# Shaping a minibinder for an Aha1-like protein

The target is the Activator of Hsp90 ATPase homologue 1/2-like C-terminal domain-containing protein of Paremcibacter congregatus, or possibly one domain of it. Its site spans helices, strands and loops, mixing aromatic and charged side chains.

Target sequence: MTEIANDIDPILKSVVIDKSPDAVFRFFVDHMSEWWPLEESCDATDNKPLARIVFPREIGQEIRGEYADGTGFVIGRLRHFEEPRRILFTWHWGWEPTEATEVEVSFTAEGSATRLDLVHRGWEKLGARGPKERRDHEGGWDLIIGELFRAWCAAKK

Starting 66-residue binder: RSARPFGGLDLDDEEFRELEERAEALKALIQALERDGSADPREVERLKQRYSFLYMYYRLVKKHRQ

All structures and mutation effects here are computed rather than measured. Each design mutates the parent, the best binder so far.

## G to Y at position 8, F to T at 53, Y to Q at 57

Binder G8 grazes the target, F53 nestles among target W36, W91 and W93, and Y57 covers target G139 and G140. Are these mutations worth making?

Result: Probably not; predicted binding falls sharply, with no reliable pose. Threonine may underfill the aromatic pocket.

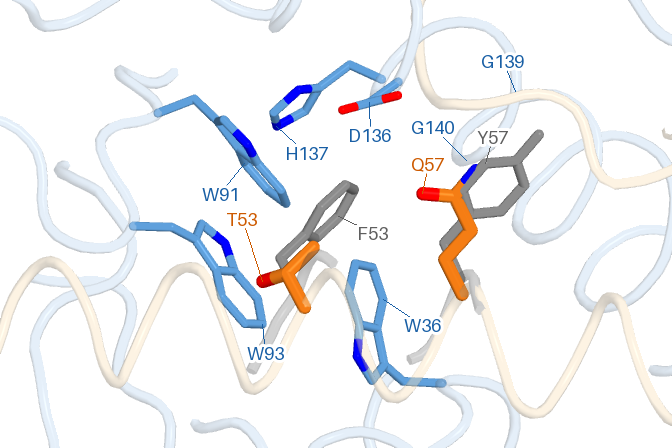
F to T at 53 and Y to Q at 57, overlaid on the parent's pose near target W91 and G140 (old side chains gray, new orange, target blue). The close-ups each come from a single predicted structure, whose polar contacts are dashed; the text follows the consensus of the predictions, so the two can differ.

## E to R at position 34, R to S at 46, M to H at 56

Binder E34 brushes target T45, R46 pairs with target E96, and M56 lies against target W36, P37 and I144. Claim: this variant binds better. Agree or disagree?

Result: Disagree; it is predicted to bind far worse, and its placement is uncertain. Histidine may be too polar for methionine's niche.

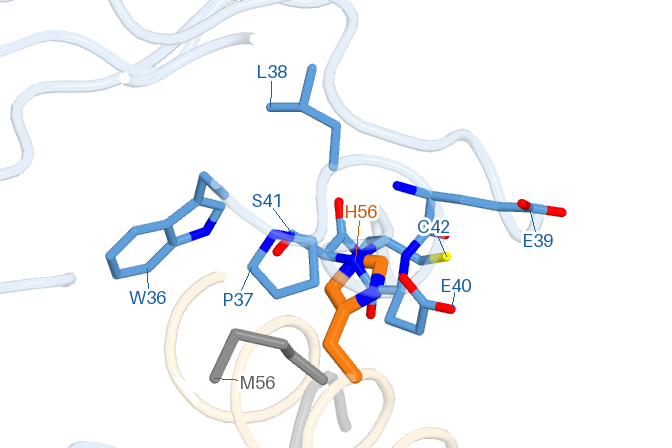
M to H at 56, overlaid near target W36 and P37.

## Q to Y at position 49, Y to E at 55, L to E at 60

Binder Q49 touches target F73, Y55 target C42, and L60 target P37 and L143. Would these mutations help or hurt?

Result: Hurt, by prediction. The binder repositions, Y49 meets target W35, and neither glutamate keeps steady contact, perhaps because charge suits these patches poorly.

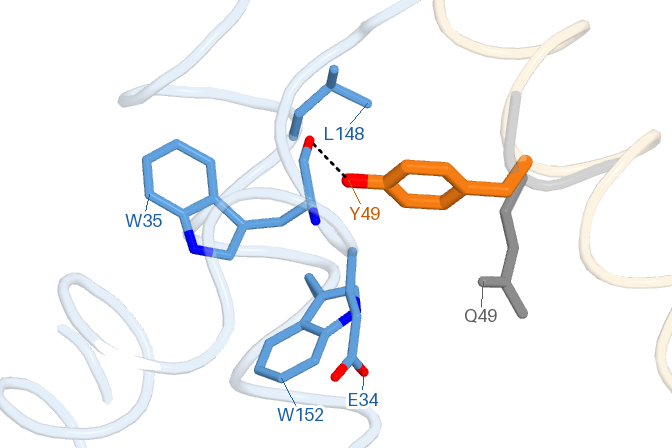
Q to Y at 49 near target W35 and W152, with the parent overlaid.

## F to L at position 53, L to G at 60, K to A at 63

Binder F53 occupies the aromatic pocket, L60 touches target L143, and K63 pairs with target E40. Is shrinking them worthwhile?

Result: Probably not; a large loss is predicted. No dependable pose emerges, plausibly because packing and a salt bridge go together.

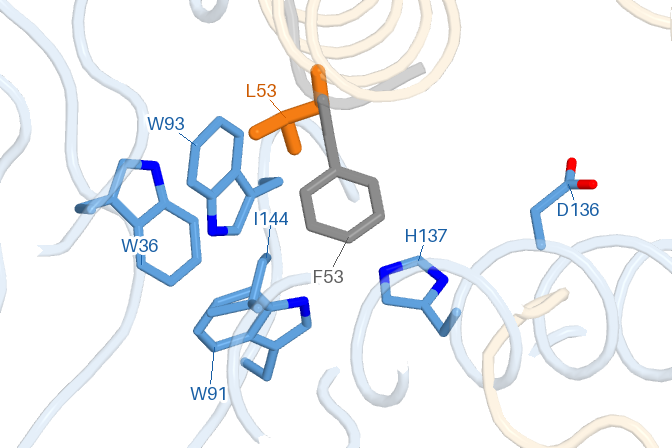
F to L at 53, overlaid near target W36 and W91.

## R to G at position 59, L to F at 60

Binder R59 hydrogen-bonds to the backbone of target E39, while L60 rests on target P37. Claim: this variant beats the parent. Agree or disagree?

Result: Disagree; modelled binding is much weaker and the pose unresolved. Glycine may loosen the helix, or phenylalanine may fit badly.

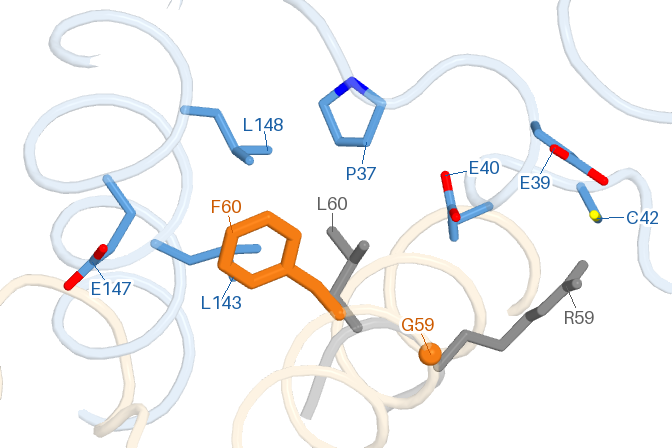
R to G at 59 and L to F at 60, overlaid near target E40 and L143.

## E to Q at position 34, Y to K at 51, F to D at 53

Binder E34 skims target T45, Y51 contacts target A44, and F53 sits among target tryptophans. Help or hurt?

Result: Hurt, severely, in the prediction, which cannot place the binder reliably. Burying aspartate's charge is a likely cost.

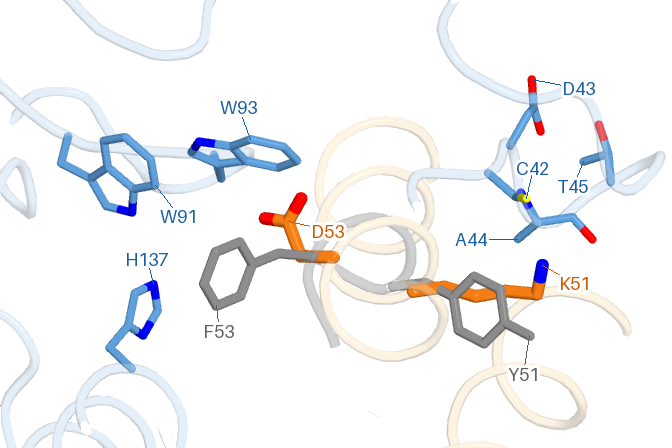
Y to K at 51 and F to D at 53, overlaid near target A44 and W91.

## R to T at position 46, M to H at 56

Binder R46 forms a salt bridge with target E96, and M56 leans on target W36. Worth trying?

Result: Probably not; computed binding drops steeply, leaving no clear pose. Histidine is again suspect, although position 46 changes both times too.

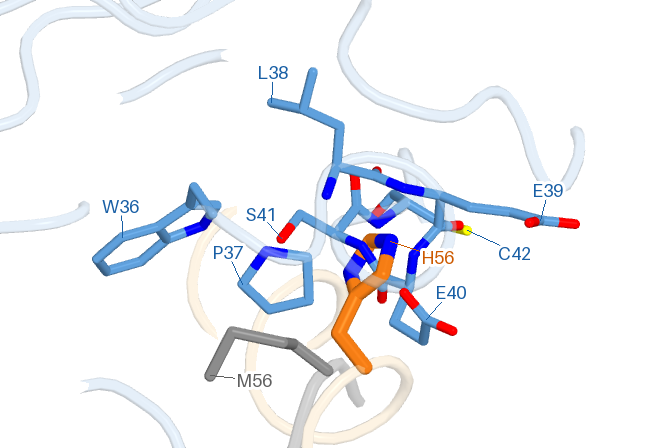
M to H at 56, overlaid near target P37 and E40.

## Q to E at position 49, L to F at 60, K to E at 63

Binder Q49 meets target F73, while L60 and K63 both contact target E40. Claim: these mutations improve binding. Agree or disagree?

Result: Disagree; predicted binding is worse. In a different pose, F60 reaches target G139 and L143, and both glutamates lack steady partners. Target E40 may repel binder E63.

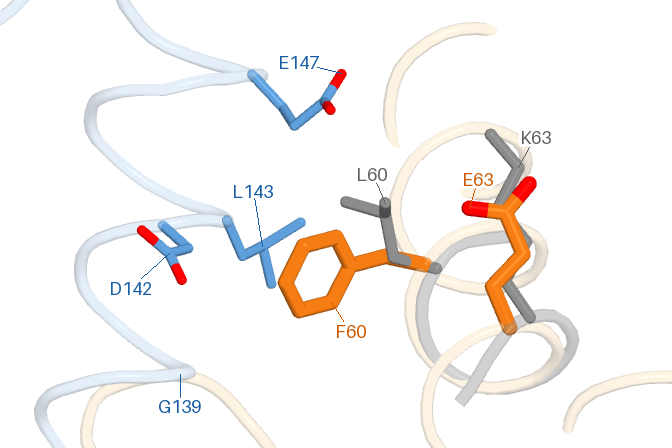
L to F at 60 and K to E at 63 near target L143, with the parent overlaid.

## R to I at position 22, K to L at 27, F to S at 53

Binder R22 pairs with target D136, K27 grazes target A44, and F53 occupies the pocket. Would replacing them help or hurt?

Result: Hurt; a large loss is expected, and no trustworthy pose appears. Serine probably leaves the pocket largely empty.

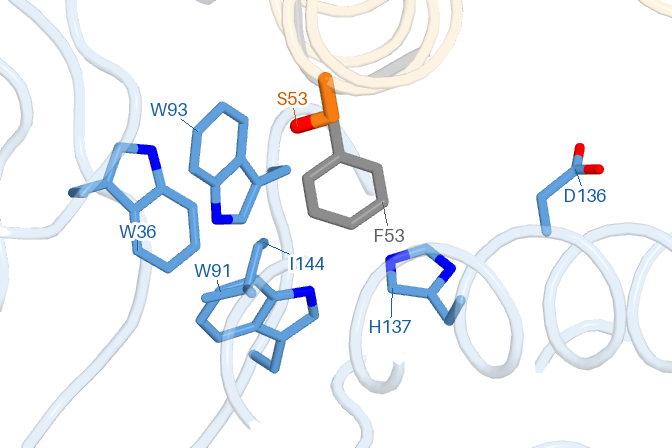
F to S at 53, overlaid near target W91 and H137.

## L to A at position 9, F to R at 53, Y to F at 57

Binder L9 touches target L143, F53 the target's tryptophans, and Y57 target G139 and G140. Worth making?

Result: Probably not; predicted binding plunges and the placement is doubtful. Arginine's charge may be unwelcome in the pocket.

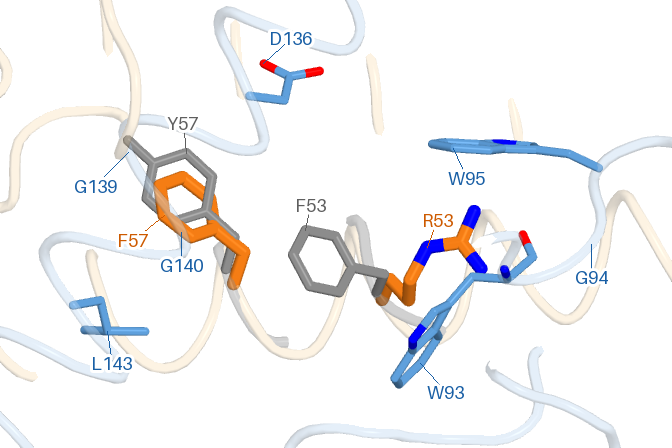
F to R at 53 and Y to F at 57, overlaid near target W93 and G139.

## Y to E at position 51, F to M at 53, M to F at 56

Binder Y51 lies on target A44, while F53 and M56 share target W36 and I144. Claim: this variant binds better. Agree or disagree?

Result: Disagree; it is modelled as far weaker, without a settled pose. Positions 53 and 56 may need particular shapes, though E51 could also be responsible.

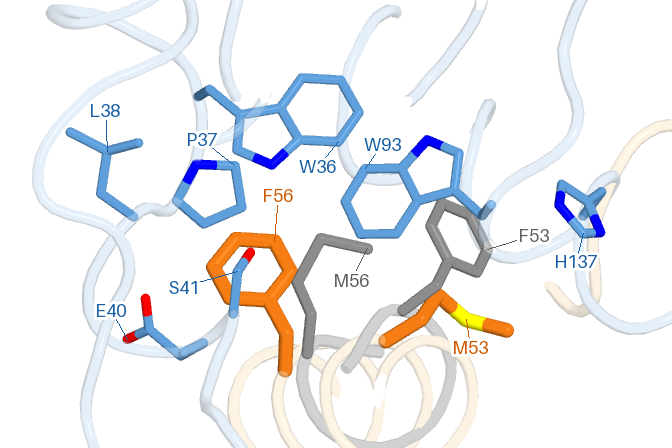
F to M at 53 and M to F at 56, overlaid near target W36.

## R to N at position 46, S to V at 52, Y to F at 57

Binder R46 pairs with target E96, S52 hydrogen-bonds to the backbone of target C42, and Y57 covers target G139 and G140. Help or hurt?

Result: Help, by prediction, and this design becomes the parent. N46 meets target W95, V52 contacts target S41, C42 and W93, and F57 still covers the glycines. Added nonpolar packing may outweigh the lost polar bonds, but no mutation is tested alone.

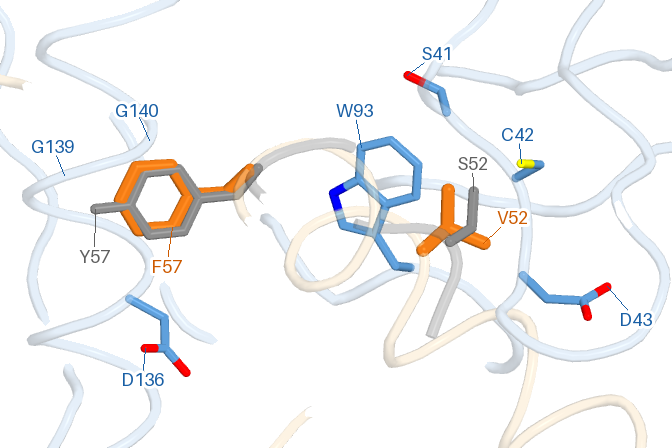
S to V at 52 and Y to F at 57, near target C42 and G140.

## R to V at position 22, I to Q at 30, R to M at 59

Binder R22 pairs with target D136, I30 touches target T45, and R59 target E40 and C42. Worth changing?

Result: Probably not; binding is predicted to fall greatly. Q30 and M59 keep contact, but V22 only brushes target K132, suggesting the lost salt bridge matters.

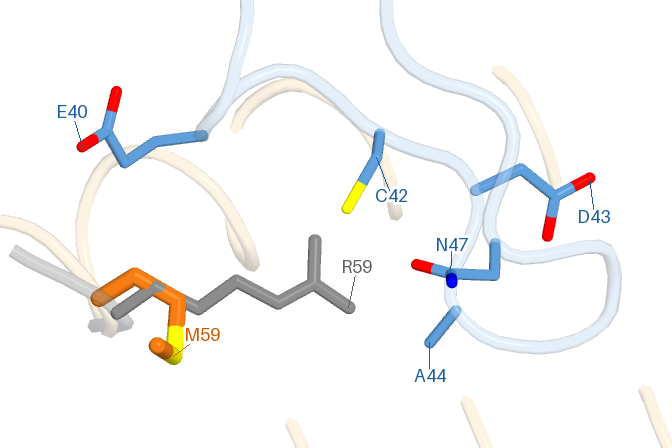
R to M at 59, near target E40 and C42.

## Q to F at position 49, R to H at 59

Binder Q49 rests on target F73 and G94, and R59 on target E40 and C42. Claim: this variant beats the parent. Agree or disagree?

Result: Agree; it is predicted to bind better, and both mutations carry forward. F49 reaches target F73, I75 and W91, a hydrophobic patch that probably favors a ring over an amide. H59 retains target E40.

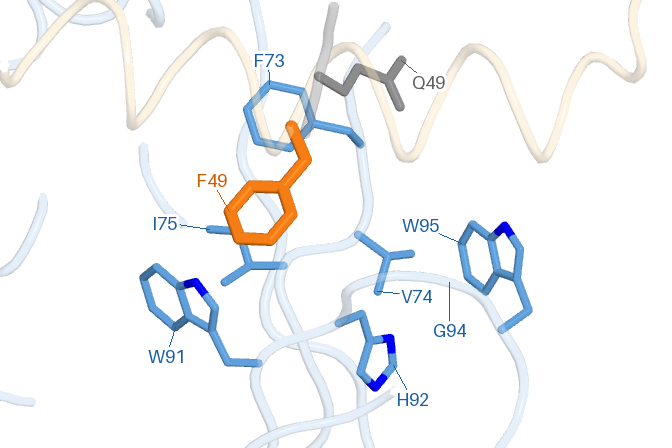
Q to F at 49, near target F73, I75 and W91.

## F to N at position 49, M to N at 56, L to K at 60

Binder F49 covers that patch, while M56 and L60 flank target P37. Would these mutations help or hurt?

Result: Hurt, heavily, with no convincing pose predicted. Polar replacements probably strip away much of the hydrophobic face.

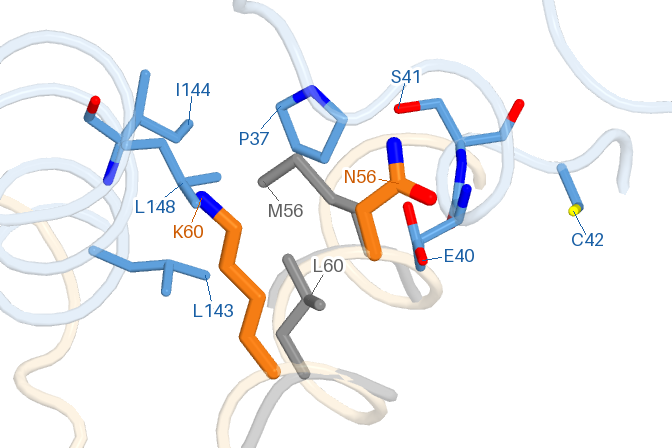
M to N at 56 and L to K at 60, overlaid near target P37 and L143.

## L to I at position 9, Q to T at 31, Y to D at 51

Binder L9 touches target L143, Q31 hydrogen-bonds to the backbone of target A44, and Y51 covers target D43 and A44. Worth it?

Result: Probably not; a steep decline is computed. The pose shifts: I9 keeps its partner, T31 has no steady one, and D51 approaches the like-charged target E133. Lost contacts with target A44 and T45 probably contribute.

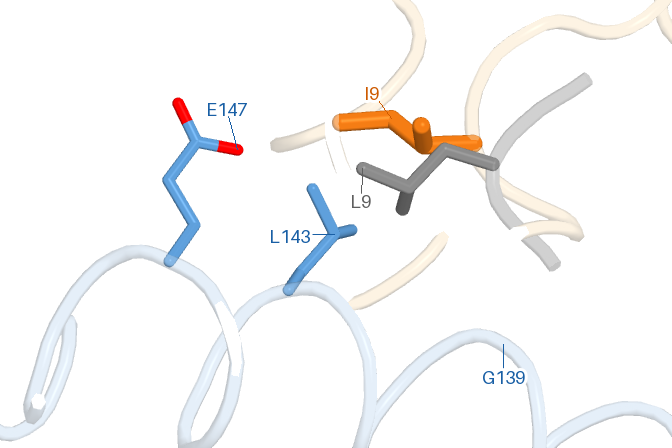
L to I at 9, near target L143.

## N to Y at position 46, L to K at 54, L to I at 60

Binder N46 hydrogen-bonds to the target backbone at H92 and G94, L54 skims target D136, and L60 touches target P37, E40 and L143. Claim: binding improves. Agree or disagree?

Result: Disagree; predicted binding is far worse. I60 keeps its contacts, but Y46 loses the hydrogen bonds, and K54 takes target D136 from binder R22. Either disruption could be costly.

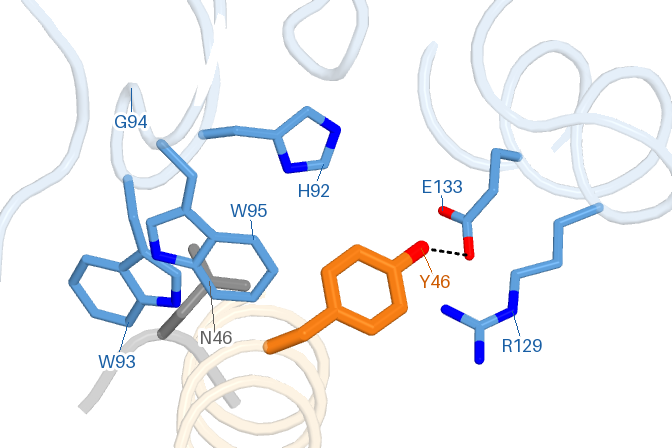
N to Y at 46, near target H92 and W95.

## L to S at position 9, R to E at 50

Binder L9 contacts target L143, and R50 lies on target W93 near the positive target R129. Help or hurt?

Result: Neither, really; predicted binding is about equal, so the parent stays. E50 gains a salt bridge with target R129 while S9 makes only glancing contact. The effects may cancel, or both may be small.

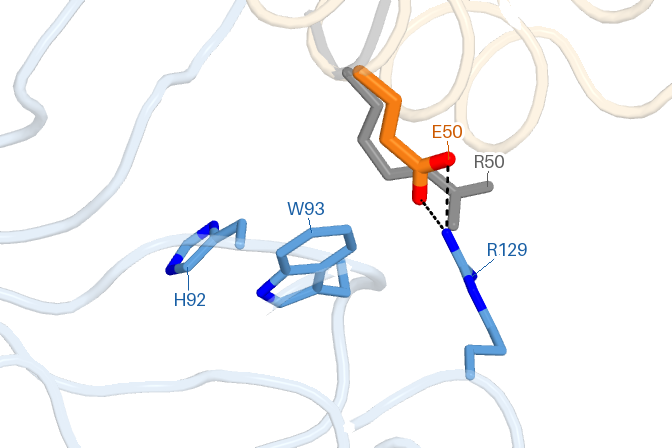
R to E at 50, near target W93 and R129.

## Q to I at position 31, F to W at 53, H to R at 59

Binder Q31 hydrogen-bonds to target A44, F53 occupies the aromatic pocket, and H59 touches target E40. Worth making?

Result: Probably, yes. A gain in binding is predicted, and these mutations are kept. W53 preserves the pocket contacts, adds target W141 and hydrogen-bonds to target H137. I31 merely grazes target A44 and R59 stays on target E40, so tryptophan's larger ring is the likeliest contributor, though it is not isolated.

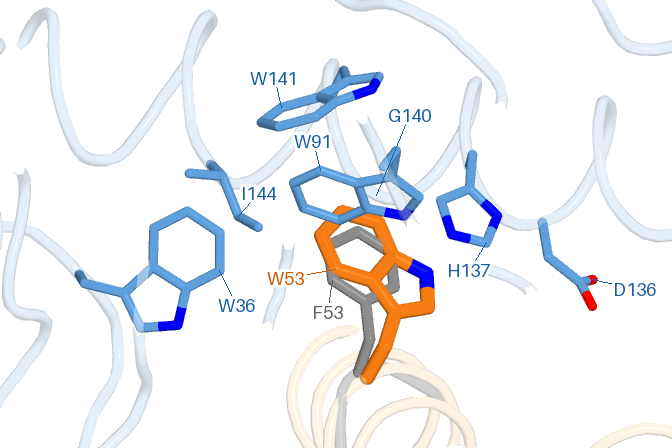
F to W at 53, near target W36, H137 and W141.

## The final design

That last variant is the best overall, predicted to bind far better than the start, with a confidently modelled interface. It carries I31, N46, F49, V52, W53 and F57, with position 59 back to arginine.

Final sequence: RSARPFGGLDLDDEEFRELEERAEALKALIIALERDGSADPREVENLKFRYVWLYMFYRLVKKHRQ

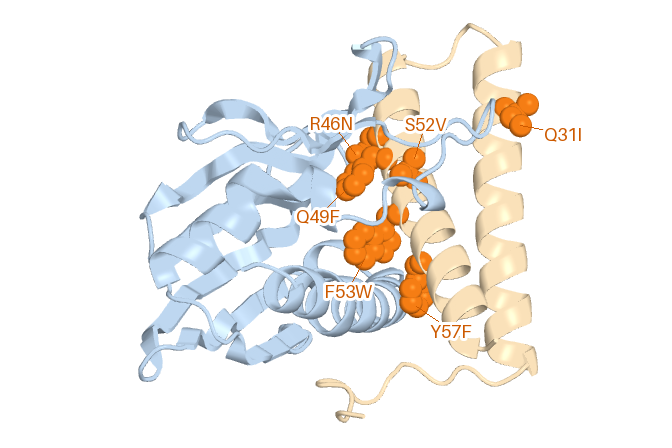
The final complex, target pale blue and binder pale orange, with side chains differing from the start as orange spheres.

## What this target wants

The predictions favor a hydrophobic face on the binder's second helix: a large aromatic at 53 for the tryptophan-lined pocket, phenylalanine at 49 against target F73 and I75, compact valine at 52, and a flat ring at 57 over target G139 and G140. Flexible M56 and aliphatic L60 complete that face around target P37.

At the rim, they favor binder N46 bonding to the target backbone, Y51 covering target A44, and positive residues at 22 and 63 facing target D136 and E40, respectively.

They disfavor nonaromatic residues at 53, polar ones at 56 or 60, and charge at 51. Because the mutations always come in groups, each preference remains an inference.